# Editing a nanobody against a DUF3846 domain-containing protein

The target is a DUF3846 domain-containing protein from Lentisphaerota: MRGIKINPADRTITEVDVPNPNKSLQGLYDLIGCDLVQLVELDRGIILCCDEEGKLKPVTGAFTFFGNEELVIAGNAVILGGDASRFGKLHENIASFDMIVQWVAPEDVPEPKITLIPLAEERI

The starting nanobody, numbered sequentially along its chain, is: QVQLQESGGGLVQAGGSLRLSCAASGSVFKIYFTDWDRQAPGKQRELVATISDEDIIEYADSVKGRFTISRDNAKNTVYLQMNSLKPEDTAVYYCNAAILNRGGRLRQYWGQGTQVTVSS

This is the structural model for those sequences.
Amino acid sequence: MRGIKINPADRTITEVDVPNPNKSLQGLYDLIGCDLVQLVELDRGIILCCDEEGKLKPVTGAFTFFGNEELVIAGNAVILGGDASRFGKLHENIASFDMIVQWVAPEDVPEPKITLIPLAEERI
Amino acid sequence: QVQLQESGGGLVQAGGSLRLSCAASGSVFKIYFTDWDRQAPGKQRELVATISDEDIIEYADSVKGRFTISRDNAKNTVYLQMNSLKPEDTAVYYCNAAILNRGGRLRQYWGQGTQVTVSS
Repeated sequence: MRGIKINPADRTITEVDVPNPNKSLQGLYDLIGCDLVQLVELDRGIILCCDEEGKLKPVTGAFTFFGNEELVIAGNAVILGGDASRFGKLHENIASFDMIVQWVAPEDVPEPKITLIPLAEERI
Repeated sequence: QVQLQESGGGLVQAGGSLRLSCAASGSVFKIYFTDWDRQAPGKQRELVATISDEDIIEYADSVKGRFTISRDNAKNTVYLQMNSLKPEDTAVYYCNAAILNRGGRLRQYWGQGTQVTVSS
């Protein structure tokens, strides 16, 4: 399905064909370079897929949207359409993302936050 | 946390049947797909059957017509009905599933495996 790959090490945003994530995660793993994917809903029908552990690895590049310092993504990411229940192809033009993505140097990436989650809540 | 639990393995004579279960528990928001794999001694792990959340089903050629995968969404459980079992079906059977938790974390989870032994 059509998606967009953000590669902050190269500072590129490209269209990609993502092997259907509703049937296999291997396409996301290969494009992002991870085995634990974090989903973030950027807007209705726009899903960011990124490395949940990206800040725990050597950071070669990072980015944010609209300069949002509270959402800094380290490493490669993929944007798809649909929602968390079911991935779909991305309809938005790549130029819309060119306008809102801001590159972050590796040395400017915030430290990962450690959140204590009570065992009684359903969270991994 | 998310866990997968296999059950239903055992010893059976050739021509017999077994039903394997794979139950998901914990902080499950969505299961995109569930696979049954198997690994015989000295062999590579192989895909046996897969089922998606829209009931798109695929089988390995070696089990088509003999094995049936199904899903019970109310129980977050996937079944593998294995009929007309052959000694070649002897393996450890693993379920794995692509699960999204409530925190937005998506990965594949594996069970510990269940032994299936088919005697001649």

All structures and binding effects described here are inferred by computation, not observed in experiments.

## Round 1: Asn101→Trp/Gly103→Gln/Arg105→His

Asn101→Trp/Gly103→Gln/Arg105→His comes out far behind in the prediction, with no reliable placement on the target. In the starting CDR3, Asn101 has no steady contact, the Gly103 backbone hydrogen-bonds to target Gln38, and Arg105 forms a salt bridge with target Glu52. Histidine is shorter and mostly neutral, so it may lose that bridge, but the added bulk at 101 or 103 could also be responsible.

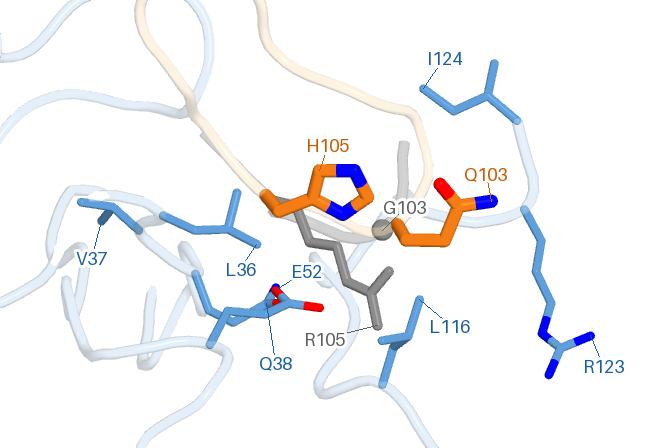
Arg105→His and Gly103→Gln near target Gln38 and Glu52, with old side chains gray, new ones orange and target residues blue. Only one of the repeated predictions is pictured each time, with dashes for its possible hydrogen bonds; the description keeps to bonds found in a majority of the models.

## Round 2: Gly104→Met

Gly104→Met is expected to help. The CDR3 glycine hydrogen-bonds through its backbone to target Gln38 and the backbone of target Leu39, both on a strand. Methionine keeps these bonds and lays a flexible, nonpolar side chain against Leu39, a plausible source of the gain. Elsewhere, binder Arg107 gains a salt bridge with target Asp35, while binder Tyr32 loses contact with target Asn22. This variant becomes the parent sequence.

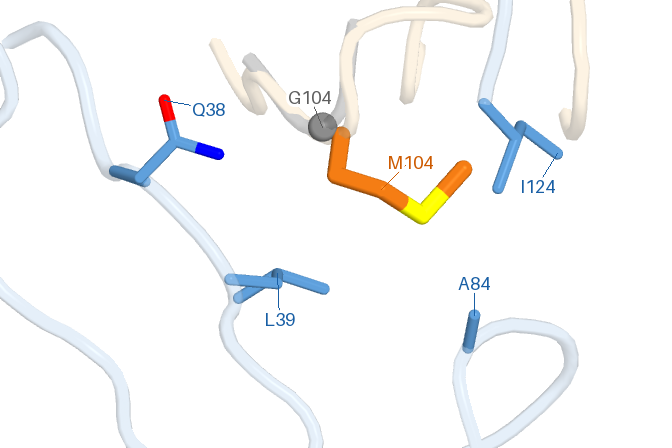
Gly104→Met beside target Gln38, Leu39 and Ala84.

## Round 3: Leu100→Met/Arg105→Lys

The prediction puts Leu100→Met/Arg105→Lys behind the parent sequence. In CDR3, Met100 touches target Leu39 and Ala84 just as leucine does, and Lys105 keeps the bridge to target Glu52 while also reaching target Gln38. The contacts do not explain the decline, and both edits are dropped.

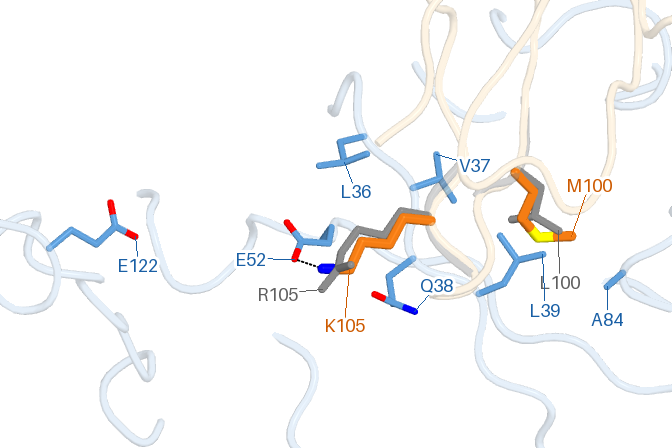
Arg105→Lys and Leu100→Met with target Gln38, Leu39, Glu52 and Ala84.

## Round 4: Tyr32→Leu

Tyr32→Leu is expected to hurt. This CDR1 tyrosine rests against target Phe87 and hydrogen-bonds to the backbone of target Ala84. Leucine keeps only the Phe87 contact. Binder Phe29 also loses target Ala84, Met104 loses its side-chain contact with target Leu39, and Asp53 loses its salt bridge to target Arg86. The tyrosine may therefore help seat the surrounding loops, and it stays.

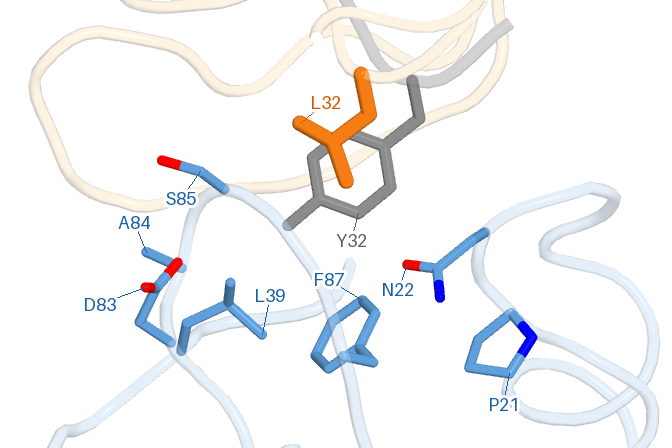
Tyr32→Leu near target Ala84, Ser85 and Phe87.

## Round 5: Ile56→Asp/Gln108→Glu

Ile56→Asp/Gln108→Glu comes out ahead in the prediction. In CDR2, Asp56 touches target Lys23 as isoleucine does, and its negative charge should suit that positive neighbor, although no salt bridge appears here. In CDR3, Glu108 keeps the backbone hydrogen bond to target Tyr29 and adds contact with target Leu25, both helical residues. Binder Arg107 loses its bridge to target Asp35. Neither edit can be credited alone, and both enter the parent sequence.

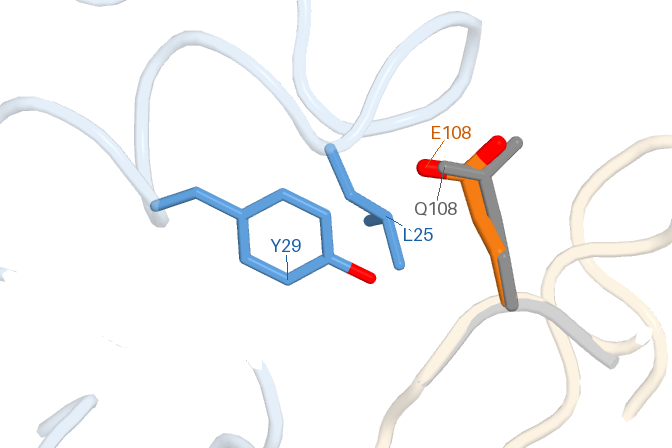
Gln108→Glu beside target Leu25 and Tyr29.

## Round 6: Phe33→Trp/Asp53→Lys/Ala98→Leu

Phe33→Trp/Asp53→Lys/Ala98→Leu is expected to hurt badly, and the modelled complex is too uncertain to read. In the parent sequence, CDR1 Phe33 lies along target Asn22 through Leu25, CDR2 Asp53 pairs with target Arg86, and CDR3 Ala98 touches target Leu25. Lysine could repel Arg86, while the larger residues at 33 and 98 could crowd Leu25. None is kept.

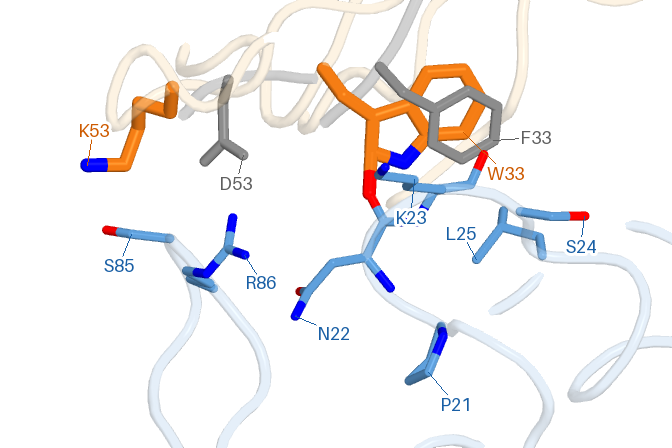
Phe33→Trp and Asp53→Lys with target Asn22 through Leu25 and Arg86.

## Round 7: Leu106→Ala

With Leu106→Ala, the design falls far behind in the prediction and has no dependable binding position. CDR3 Leu106 contacts target Leu25 and Phe87 while pairing backbone to backbone with target Val37. Alanine could still make that hydrogen bond, so the likelier problem is unfilled hydrophobic space between Leu25 and Phe87.

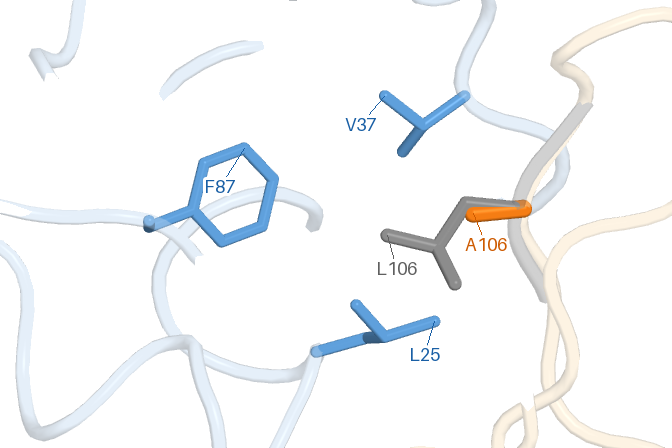
Leu106→Ala among target Leu25, Val37 and Phe87.

## Round 8: Tyr32→Leu/Glu54→Gln/Glu108→Pro

A large setback is predicted for Tyr32→Leu/Glu54→Gln/Glu108→Pro, which yields no trustworthy complex. Leu32 is already unfavorable alone. In CDR2, neutral Gln54 cannot reproduce glutamate's salt bridge with target Arg86. Proline has no backbone NH and restricts the chain, so it may disturb the bond from position 108 to target Tyr29. Their separate effects are unknown.

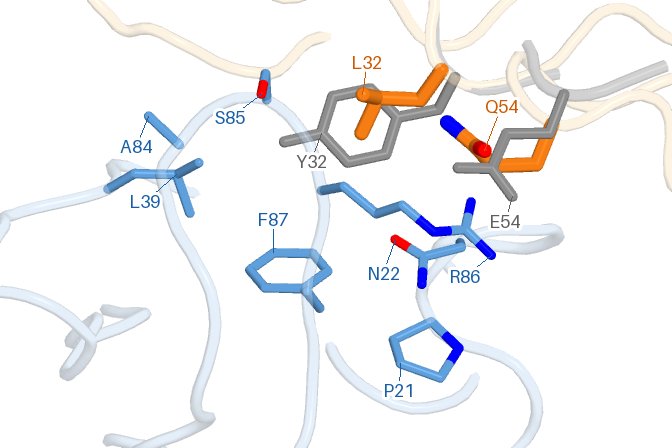
Tyr32→Leu and Glu54→Gln near target Ala84, Arg86 and Phe87.

## Round 9: Leu106→Ile

Leu106→Ile is expected to hurt substantially. Isoleucine keeps the contact with target Leu25 and the backbone bond to target Val37, but its side chain touches target Val37 and Leu39 instead of Phe87. Binder Met104 also loses its side-chain contact with Leu39. Isoleucine branches closer to the backbone than leucine does, and together with the alanine result, this suggests that leucine's reach toward Phe87 matters.

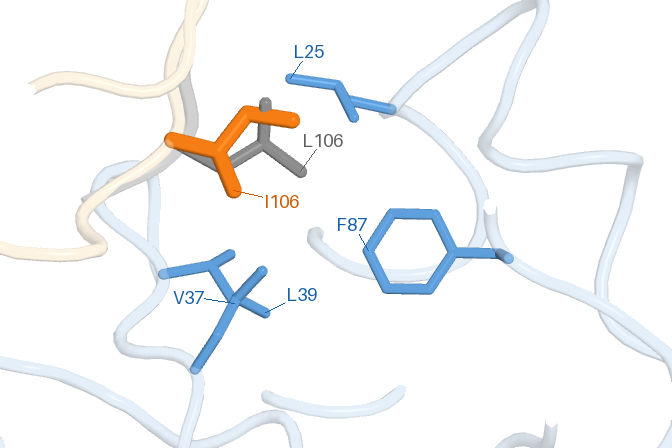
Leu106→Ile among target Leu25, Val37, Leu39 and Phe87.

## Round 10: Tyr32→Phe/Leu106→Ala

Tyr32→Phe/Leu106→Ala lands far behind in the prediction, without a credible arrangement on the target. Phenylalanine lacks tyrosine's hydroxyl, and alanine shortens the side chain between target Leu25 and Phe87. Since Leu106→Ala causes a large decline by itself, this round says little about Phe32.

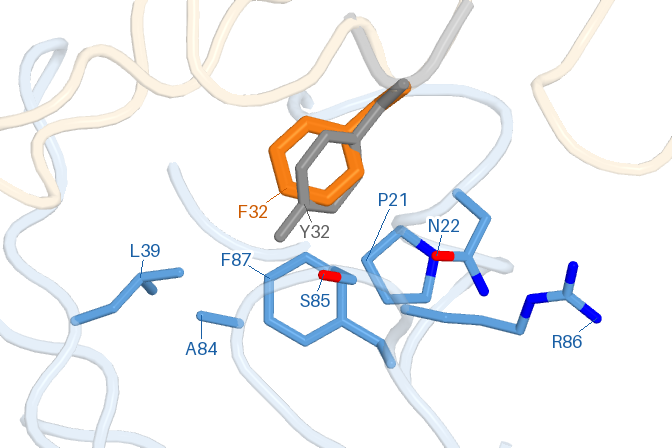
Tyr32→Phe near target Asn22, Ala84 and Phe87.

## Round 11: Tyr32→Trp/Glu108→Lys

Tyr32→Trp/Glu108→Lys is expected to hurt considerably. Trp32 keeps the hydrogen bond to target Ala84 and spreads across target Leu39 and Ala84 through Phe87. Lys108 reverses the charge and keeps its backbone bond to target Tyr29, but loses target Leu25, while binder Asp56 loses target Lys23. Binder Glu58 and Arg107 gain salt bridges to target Lys23 and Asp35, respectively. More contact need not mean a better fit, and either edit could be at fault.

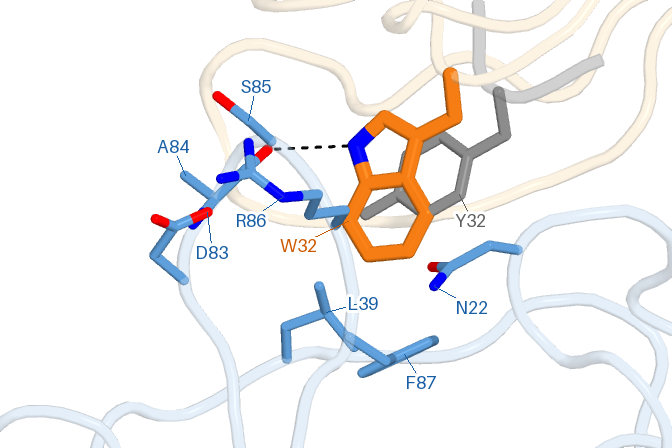
Tyr32→Trp with target Leu39 and Ala84 through Phe87.

## Round 12: Tyr32→His/Met104→Trp/Arg105→Lys

In the prediction, Tyr32→His/Met104→Trp/Arg105→Lys comes out behind. His32 preserves tyrosine's contacts and adds target Ser85, Trp104 preserves methionine's and adds target Ala84, and Lys105 still pairs with target Glu52. Binder Asp56 shifts from target Lys23 to Arg86. These contacts offer no clear explanation. Lys105 also appears in the setback of round 3, but is never tested alone.

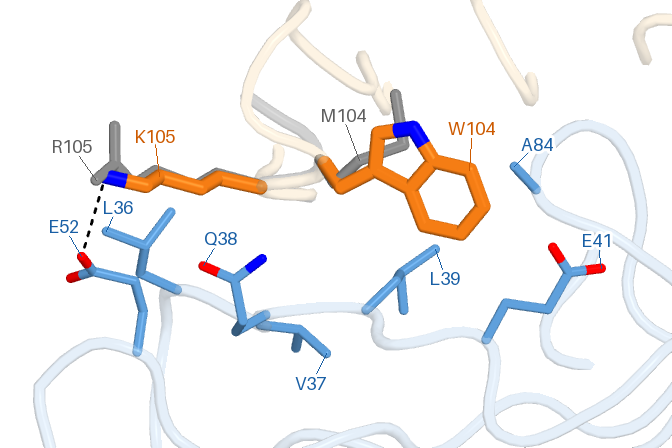
Met104→Trp and Arg105→Lys with target Gln38, Leu39, Glu52 and Ala84.

## Round 13: Phe29→Ala/Phe33→Ile/Gly103→Leu

Phe29→Ala/Phe33→Ile/Gly103→Leu is expected to hurt greatly. In CDR1, Ala29 no longer reaches target Ala84, and Ile33 touches only Lys23 of the target stretch from Asn22 to Leu25. Leu103 keeps the backbone bond to target Gln38. Losing the broad aromatic surfaces is a plausible cause, though the leucine cannot be ruled out.

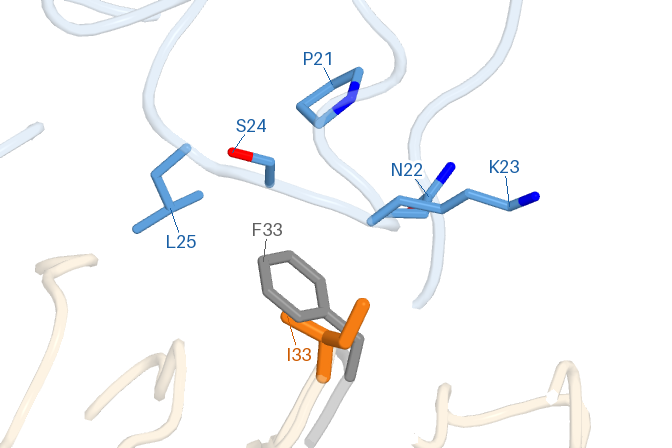
Phe33→Ile beside target Asn22, Lys23, Ser24 and Leu25.

## Round 14: Arg107→Trp

Arg107→Trp trails the parent sequence by a wide margin in the prediction, and its placement is unresolved. CDR3 Arg107 lies against target Leu36 and, in some designs, pairs with neighboring Asp35. A rigid, neutral ring may fit this loop less well than a flexible, positive chain. The bridge itself is unlikely to be the whole explanation, since the parent sequence lacks it.

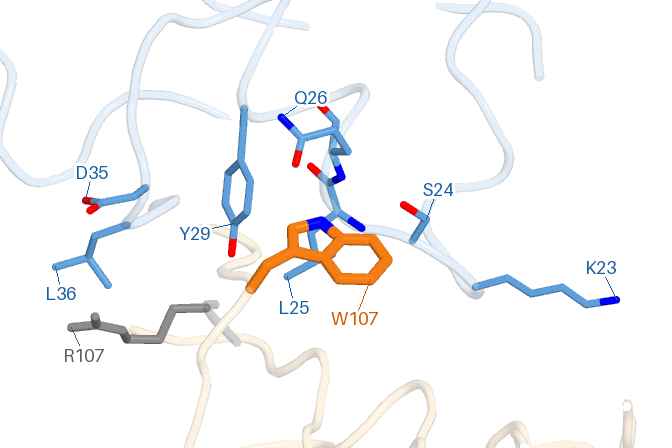
Arg107→Trp, overlaid on the parent sequence's pose, near target Tyr29, Asp35 and Leu36.

## Round 15: Tyr32→Ser/Arg107→Val

Tyr32→Ser/Arg107→Val is expected to hurt severely, leaving no convincing model of the complex. Serine has a hydroxyl but no ring to set against target Phe87. Valine lacks both arginine's charge and the long chain that lies against target Leu36. Either loss could matter, and neither edit is carried forward.

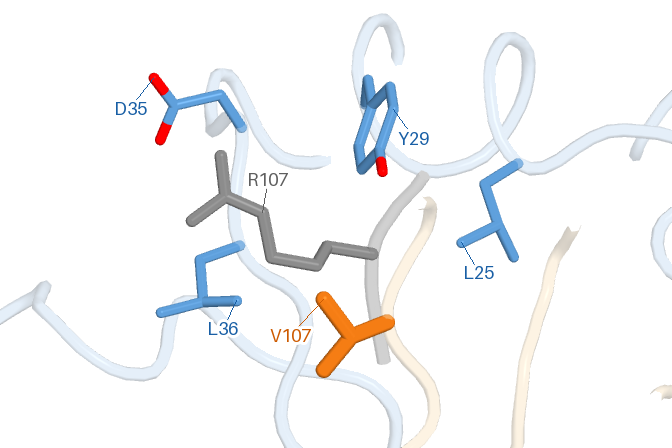
Arg107→Val near target Asp35 and Leu36.

## Round 16: Tyr32→Phe/Phe33→Trp

The prediction leaves Tyr32→Phe/Phe33→Trp far behind. Phe32 touches target Ser85 and Phe87 but gives up the hydrogen bond to target Ala84. Trp33, despite its size, keeps only target Lys23 and Ser24, losing Asn22 and Leu25. The larger ring may sit poorly where this target loop meets a helix, although the pair does not isolate it.

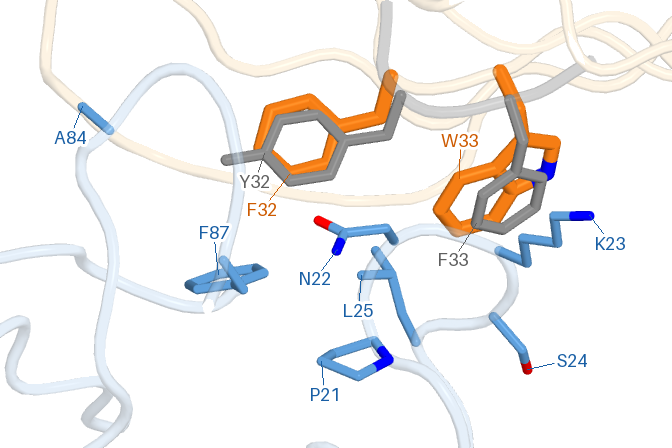
Phe33→Trp and Tyr32→Phe with target Asn22 through Leu25, Ala84 and Phe87.

## Round 17: Tyr32→Gly

Tyr32→Gly is expected to hurt markedly. Without a side chain, position 32 loses target Ala84 and Phe87 and makes no lasting contact. New salt bridges from binder Glu58 to target Lys23 and from binder Arg107 to target Asp35 do not compensate. Since leucine costs less than glycine, filling the space beside Phe87 probably matters.

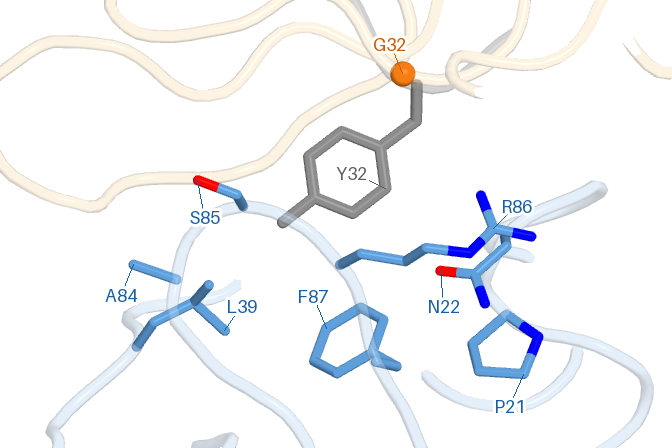
Tyr32→Gly near target Ala84, Ser85 and Phe87.

## Round 18: Lys30→His/Tyr32→Phe/Glu54→Asp

Lys30→His/Tyr32→Phe/Glu54→Asp comes out ahead in the prediction. In CDR1, His30 keeps lysine's contact with target Ser85 and adds a hydrogen bond to its backbone. Phe32 loses the bond to target Ala84 but touches target Asn22, Ser85 and Phe87. The shorter Asp54 keeps the salt bridge to target Arg86. Credit cannot be divided, but tyrosine's hydroxyl appears dispensable in this combination. All three edits are kept.

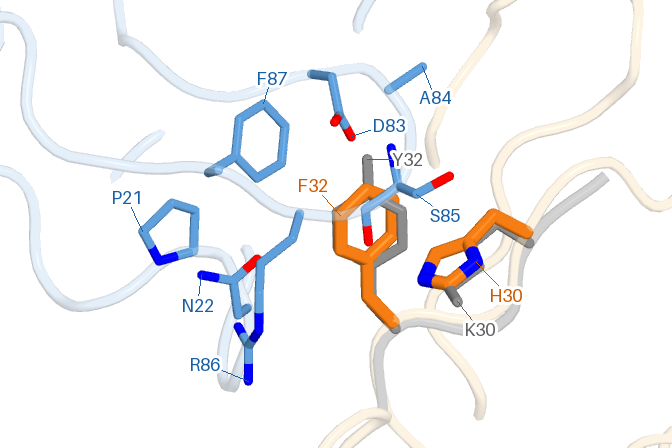
Tyr32→Phe and Lys30→His with target Asn22, Ala84, Ser85 and Phe87.

## The final design

The best design overall carries Lys30→His/Tyr32→Phe/Glu54→Asp/Ile56→Asp/Gly104→Met/Gln108→Glu. It comes out far ahead of the start in the prediction, with a confidently modelled interface in which binder Asp56 now forms a salt bridge with target Lys23.

Its sequence is: QVQLQESGGGLVQAGGSLRLSCAASGSVFHIFFTDWDRQAPGKQRELVATISDDDDIEYADSVKGRFTISRDNAKNTVYLQMNSLKPEDTAVYYCNAAILNRGMRLREYWGQGTQVTVSS

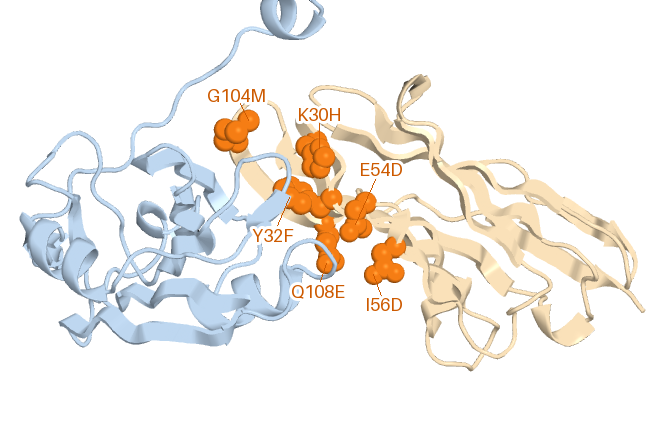
The whole final complex, with the target pale blue, the binder pale orange and side chains that differ from the start as orange spheres.

## What this target wants from a binder

The predictions favor a CDR3 that hydrogen-bonds through its backbone to the target strand from Val37 to Leu39, with well-fitted hydrophobic side chains alongside. Single edits support binder Leu106 between target Leu25 and Phe87, Met104 against target Leu39, and Arg107 beside target Leu36.

In CDR1, they favor a tyrosine or phenylalanine ring at 32 against target Phe87. Combined edits give weaker support to binder Phe33 along target Asn22 through Leu25, Phe29 against target Ala84, and His30 at target Ser85. The preferred design also matches charges: binder Asp53 and Asp54 face target Arg86, Asp56 faces target Lys23, and Arg105 faces target Glu52.

The predictions argue against alanine or isoleucine at binder position 106, tryptophan at 107, and glycine or leucine at 32. Tryptophan at 32 or 33 and loss of negative charge facing target Arg86 also look risky, though these appear only alongside other edits. Side-chain shape seems to count for more here than added bulk or extra salt bridges.